Reading the interface of a minibinder for an Arthrobacter LuxR-type protein

The target, an HTH luxR-type domain-containing protein from Arthrobacter: MEVIVRSFALSPRECQLLELSAAGLDTATLARRLGISRYTVQGVFKSLFGKCDVQSRGALLAMALGPLAPAVYR

The starting design, a minibinder of 81 residues: SLNRAAEALLERYPGLRKLIEEGKSLEELLKFVREKISPDMKAYAKKLEKKASKKERRAIRRNLKRGAEYVIKIVRFLYAQ

Folding the sequences together gives this model.
């Protein structure tokens, strides 16, 4: 996650949404967990799409879990 | 774009950059993916699954598959450069 934050200039909210979305949370759960509306969740995704130059949540998550997945085995 | 994603991958895995610079074959690059990159992705996915519901685990596995396909897409892009 550190590399993706630096490489794409993600805000803390964008990073948080990306991490929770990679963990499999759907839009309704993301909104509840973050204390924001589903509309706002969609707006954060739109910002992420623009920053990462992707067109869908599938492509965004593919990128986050693929090339930019943190080394988590500790 | 693939350029930015590729640069992030190479920053994360400098061993891959080295193989490309040495002119290694696509098969050798894909071997690196299987041996070095895929295990890290699987370990991360396994960590996420520990806290996940049954529905969330299915989503994590789907995301892992898509991520693996995307890594291969990036490696092919780098090879074609």
């Amino acid at each position: 996650m550190e590399v993706i934050v630096r490489s794409f200039a993600l805000s803390p909210r964008e990073c948080q949404l990306l991490e929770l979305s990679a963990a499999g949370l759907d839009t309704a759960t993301l909104a509840r967990r973050l204390g924001i509306s589903r509309y706002t969740v969609q707006g954060v995704f739109k910002s992420l799409f623009g920053k990462c130059d992707v067109q869908s949540r599938g492509a965004l998550l593919a990128m986050a879990l693929g090339p930019l997945a943190p080394a988590v085995y500790r | 774009s693939l350029n930015r994603a590729a640069e992030a991958l190479l920053e994360r895995y400098p061993g891959l950059r080295k193989l490309i610079e040495e002119g290694k074959s696509l098969e050798e690059l894909l071997k690196f993916v299987r041996e070095k990159i895929s295990p890290d992705m699987k370990a991360y996915a396994k960590k996420l699954e520990k806290k996940a519901s049954k529905k969330e685990r299915r989503a994590i596995r789907r995301n892992l598959k898509r991520g693996a396909e995307y890594v291969i897409k990036i490696v092919r892009f780098l090879y074609a450069q």

The site centres on two helical stretches of the target, around Ala23 and from Gly58 to Leu65, both rich in small or nonpolar residues. Loops supply Phe8, Asp26 and the segment from Gly66 onward. The binder meets this surface with helices 1, 3 and 4.

All structures and binding outcomes here come from computation, not measurement. Each mutant is built on and compared with the best design so far, called the template, and edits always refer to the binder.

The first mutant combines p.Ala8Glu, p.Glu56Arg and p.Ala59Thr. Ala8 rests against target Leu68, Glu56 grazes target Ala23 to Leu25, and Ala59 lies against target Gly24. It comes out behind in the prediction, with no reliable bound arrangement. A charge beside leucine may be unfavorable, but the three edits cannot be separated.

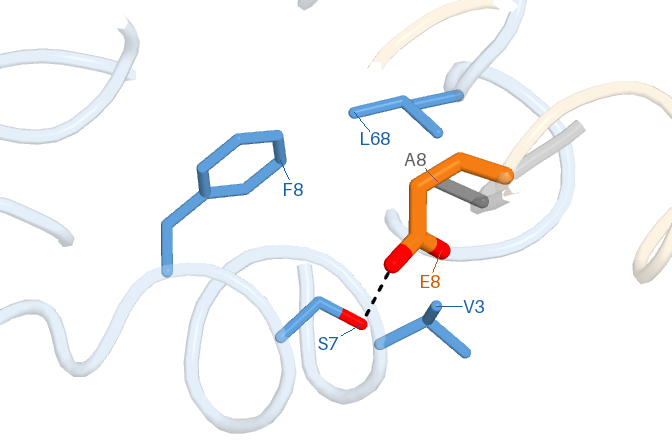
The p.Ala8Glu edit near target Phe8 and Leu68, with the old side chain gray, the new one orange and target residues blue. Throughout, dashed lines are the polar contacts of just the one model drawn; only those that persist from model to model count as bonds in the text.

Next come p.Lys47Glu in helix 3, where lysine touches target Val72, and p.Tyr70Phe in helix 4, where tyrosine covers target Ala62, Met63 and Pro67. The predicted effect is positive, and both edits enter the template. The new residues keep the same partners, while binder Arg66 gains target Ala62 and binder Glu11 loses its salt bridge to target Arg6. Shedding a hydroxyl may suit the nonpolar patch, though the charge reversal could also contribute.

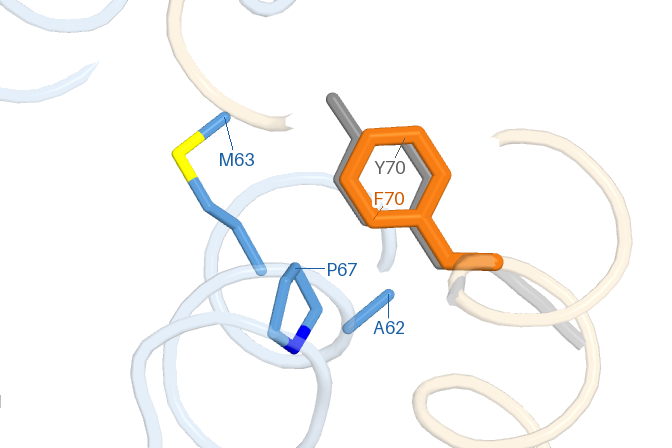
The p.Tyr70Phe edit beside target Ala62, Met63 and Pro67.

Another mutant carries p.Ala8Leu, p.Asn63Asp and p.Phe70Ser. Ala8 just reaches target Leu68, Asn63 sits against target Leu61 and Leu65, and Phe70 covers the patch just described. This design is predicted to bind far more weakly, and no dependable complex emerges. Losing the ring and placing a carboxylate beside leucines are both plausible causes.

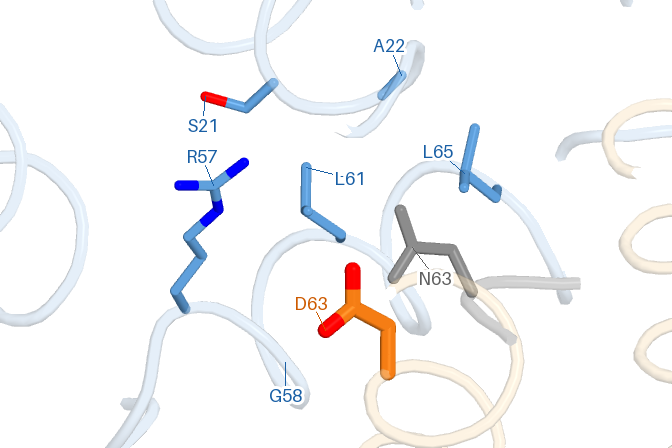
The p.Asn63Asp edit among target Ser21, Ala22, Leu61 and Leu65.

The single edit p.Gly67Ala adds a methyl group in helix 4, where glycine only brushes target Ala62 and Leu65 to Pro67. It comes out ahead in the prediction and is carried forward. Ala67 settles against target Ala62 and Leu65. Binder Ala5 and Ala8 gain target Met63 and Phe8 respectively, although contacts with target Val72 lapse. The methyl probably fills a small gap, and alanine also favors a helix more than glycine does.

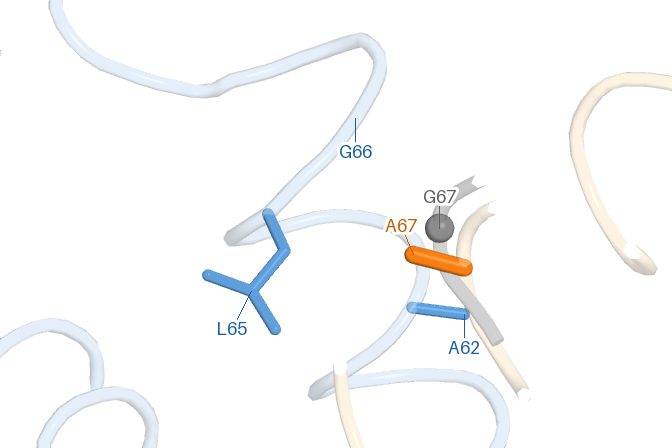
The p.Gly67Ala edit facing target Ala62, Leu65 and Gly66.

With p.Phe70His, a smaller, polar ring replaces the one lying on target Ala62 and Met63. The predicted effect is strongly negative. His70 touches target Ala59 and Ala62 but leaves Met63, and binder Leu9 and Met41 lose target Pro67 and Leu65 respectively. This patch likely offers too little hydrogen bonding to repay histidine for giving up water.

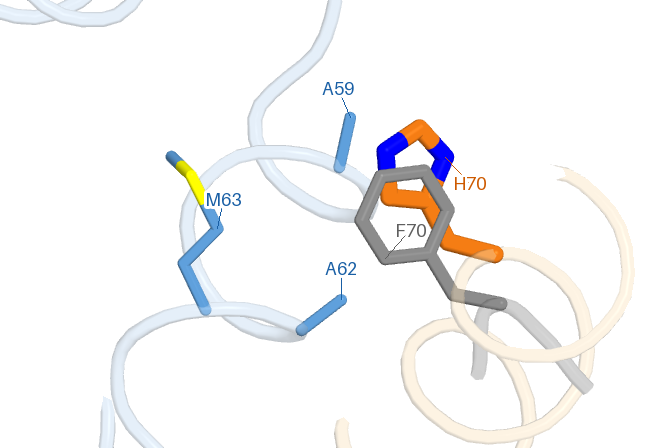
The p.Phe70His edit beside target Ala59, Ala62 and Met63.

Now consider p.Arg4His, p.Glu47Lys and p.Ala67Val together. Arg4 hydrogen bonds to the target backbone at Ser7 and Lys51 and leans on target Phe8 and Asp53. Glu47 touches target Tyr73, and Ala67 meets target Ala62 and Leu65. The mutant falls far behind in the prediction and cannot be placed on the target with confidence. Histidine may be too short for arginine's bonds, or branched valine too bulky for the gap, but no edit is isolated.

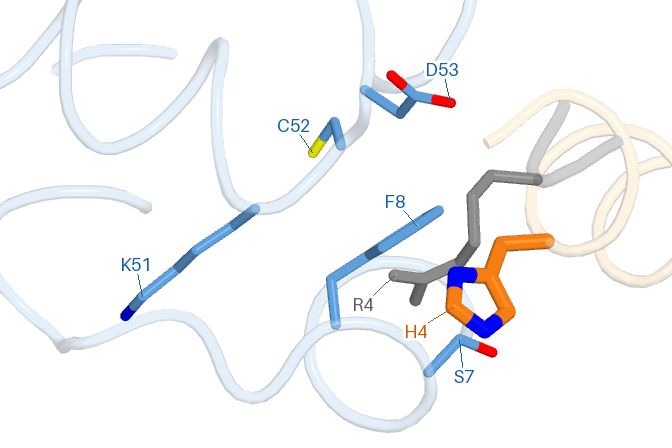
The p.Arg4His edit near target Ser7, Phe8, Lys51 and Asp53.

In p.Ala5Leu, the helix 1 residue touching target Met63 grows larger. The mutant is predicted to bind much more weakly. Leu5 still meets that methionine, but binder Ala8 trades target Phe8 for Leu68, suggesting that the extra bulk displaces the helix.

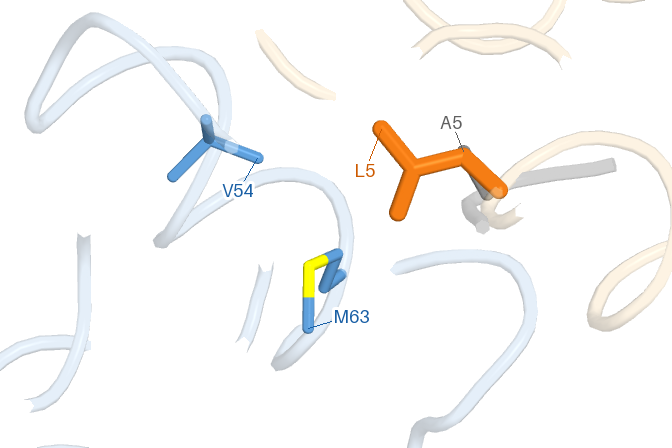
The p.Ala5Leu edit beside target Val54 and Met63.

The edit p.Arg12Glu reverses the charge of a helix 1 residue that skims target Gly66, Pro67, Ala69 and Pro70. Its predicted effect is large and negative. Glu12 makes only glancing contact with target Val3, Pro67 and Ala69, so the contacts explain little. One possibility is that backbone carbonyls and nearby Arg74 on the target disfavor a negative charge.

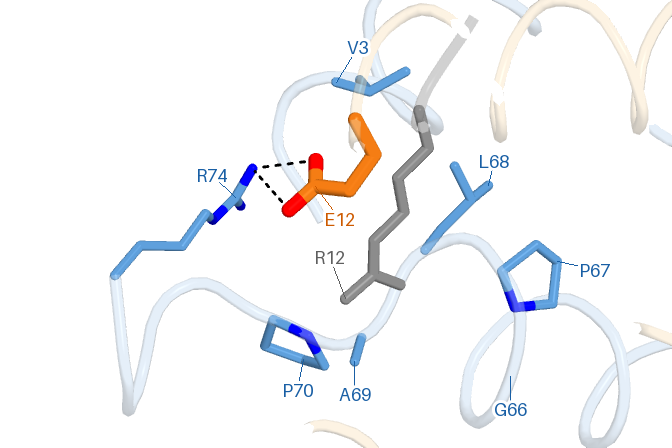
The p.Arg12Glu edit near target Val3, Gly66, Pro67, Ala69 and Arg74.

With p.Ala5Met, a flexible chain replaces the alanine against target Met63. It comes out behind in the prediction. Met5 reaches target Phe8 as well as Met63, while binder Ala8 loses that phenylalanine. Space seems limited here, with unbranched methionine perhaps easier to accommodate than leucine.

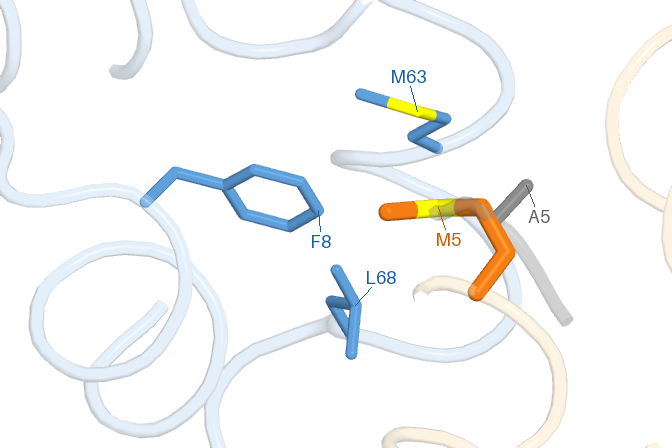
The p.Ala5Met edit among target Phe8, Met63 and Leu68.

The pair p.Glu47Ala and p.Ala67Gly trims two side chains, the first touching target Tyr73 and the second target Ala62 and Leu65. The predicted effect is negative. Ala47 has no lasting partner, and Gly67 hardly reaches the target. This agrees with the earlier benefit of the methyl at position 67, although shortening residue 47 may cost something too.

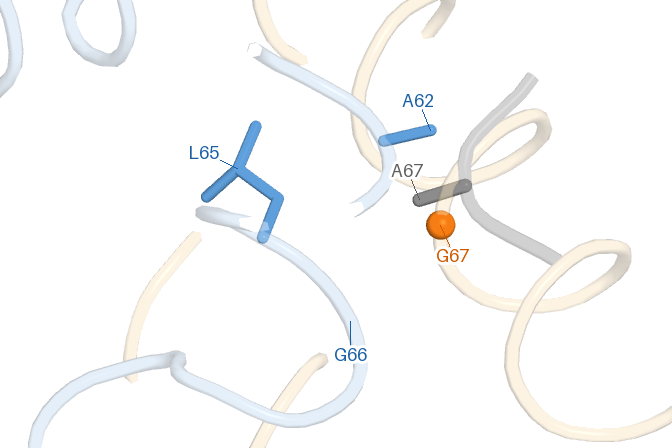
The p.Ala67Gly edit facing target Ala62, Leu65 and Gly66.

Helix 1 becomes more hydrophobic with p.Arg4Leu, p.Ala8Ile and p.Arg12Phe. In the template, Arg4 bonds to the target backbone, Ala8 touches target Phe8, and Arg12 skims the loop around target Pro67. The mutant is predicted to bind far more weakly. Ile8 contacts target Phe8, Pro67 and Leu68, and Phe12 contacts target Pro70 and Ala71, but Leu4 loses the hydrogen bonds. Added nonpolar contact apparently does not make up for what is removed.

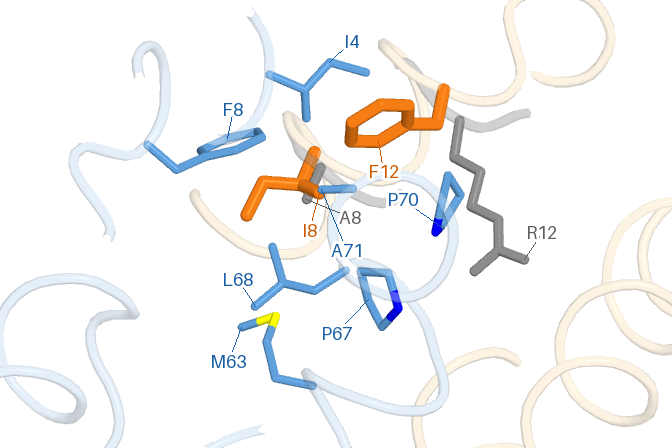
The p.Arg12Phe and p.Ala8Ile edits near target Phe8, Pro67, Leu68, Pro70 and Ala71.

In helix 4, p.Ile60Met and p.Phe70Trp replace an isoleucine against target Ala23 and the ring over target Ala62 and Met63. This pair comes out behind in the prediction. Met60 adds target Ala22 and Trp70 keeps both partners, yet binder Ala5, Ala8 and Met41 lose target Met63, Phe8 and Leu65 respectively. Either replacement may shift the binder at its neighbors' expense.

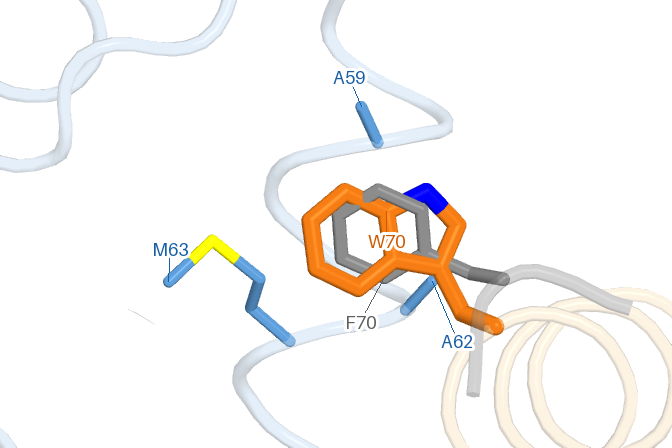
The p.Phe70Trp edit beside target Ala59, Ala62 and Met63.

The next mutant joins p.Leu9Trp, p.Arg12Lys and p.Glu47Asp. Leu9 touches target Pro67, Arg12 lightly meets the surrounding loop, and Glu47 lies against target Tyr73. It is predicted to bind more tightly, and all three edits pass into the template. Trp9 spans target Gly66 and Pro67. Lys12 touches both, hydrogen bonds to the glycine's backbone, and forms a backbone hydrogen bond with target Arg74. Asp47 hydrogen bonds to target Tyr73, and binder Asp40 gains target Tyr73 and Arg74, though binder Phe70 leaves target Met63. Together the edits seem to secure the target's C-terminal segment.

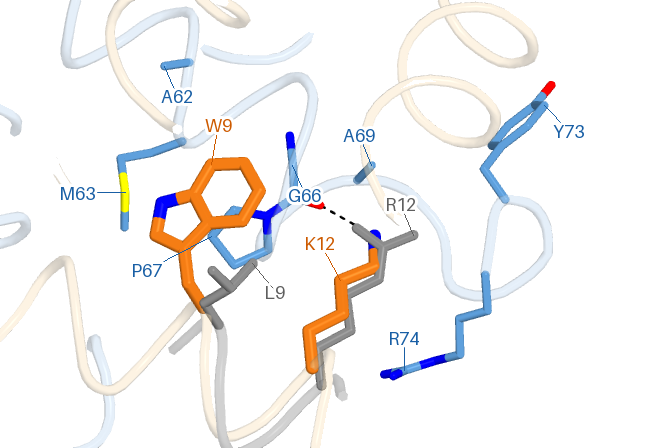
The p.Arg12Lys and p.Leu9Trp edits near target Gly66, Pro67, Tyr73 and Arg74.

Then p.Lys12Arg is paired with p.Ala43Glu. Lys12 holds target Gly66, Pro67 and Arg74, while Ala43 grazes target Tyr73. The prediction is essentially unchanged, so the template stays. Arg12 bonds to the target backbone at Gly66, Pro67, Ala69 and Tyr73, and Glu43 rests against that tyrosine. Repulsion between binder Arg12 and nearby target Arg74 may offset these gains.

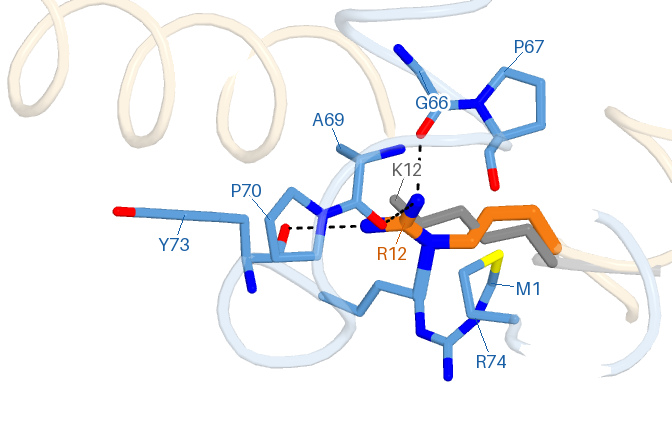
The p.Lys12Arg edit among target Gly66, Pro67, Ala69, Tyr73 and Arg74.

The edits p.Glu7Asp and p.Trp9Leu alter a glutamate with no persistent target contact and the tryptophan over target Gly66 and Pro67. The predicted effect is negative. Asp7 also lacks a partner, Leu9 scarcely reaches target Pro67, and binder Lys12 no longer lies against target Gly66 and Pro67. Loss of the broad indole ring is the likelier cause, though aspartate could also weaken the helix.

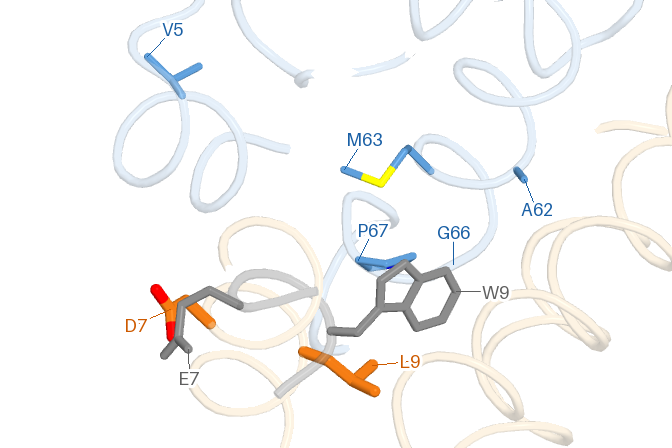
The p.Trp9Leu and p.Glu7Asp edits with target Val5, Gly66 and Pro67.

In helix 3, p.Met41Trp replaces a methionine lying against target Leu65 and Gly66. The mutant comes out far behind in the prediction, without a trustworthy bound structure. A rigid indole probably cannot fit where the flexible chain does.

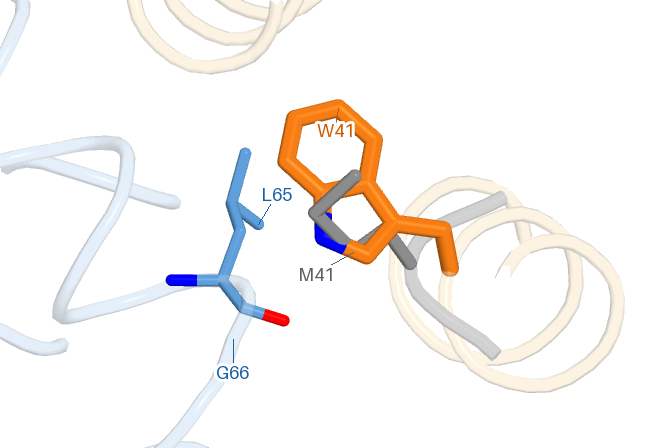
The p.Met41Trp edit, laid onto the template's pose, beside target Leu65 and Gly66.

The best design overall carries p.Leu9Trp, p.Arg12Lys, p.Lys47Asp, p.Gly67Ala and p.Tyr70Phe relative to the start. It comes out far ahead of the starting design in the prediction, with a confidently modelled interface.

Its sequence: SLNRAAEAWLEKYPGLRKLIEEGKSLEELLKFVREKISPDMKAYAKDLEKKASKKERRAIRRNLKRAAEFVIKIVRFLYAQ

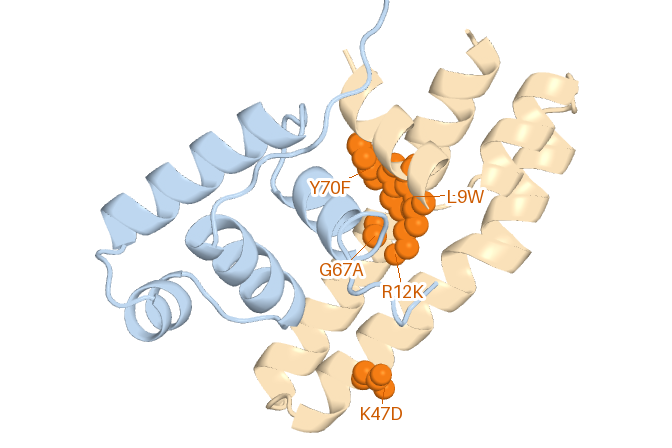
The whole final complex, with the target pale blue, the binder pale orange and side chains that differ from the start as orange spheres.

For this target, the predictions favor a closely fitted nonpolar centre. On the binder, that means alanine at 67 against target Ala62 and Leu65, alanine at 5 against target Met63, methionine at 41 over target Leu65 and Gly66, and phenylalanine at 70 beside target Ala62. Single edits support each of these choices.

Around that centre, mostly on evidence from combined edits, they favor binder Trp9 over target Gly66 and Pro67, long positive side chains at binder positions 4 and 12 that reach the target backbone, and binder Asp47 bonding to target Tyr73. They argue against extra bulk at 5 or 41, histidine at 70 and a negative charge at 12, and, less certainly, against trading backbone hydrogen bonds for more hydrophobic contact.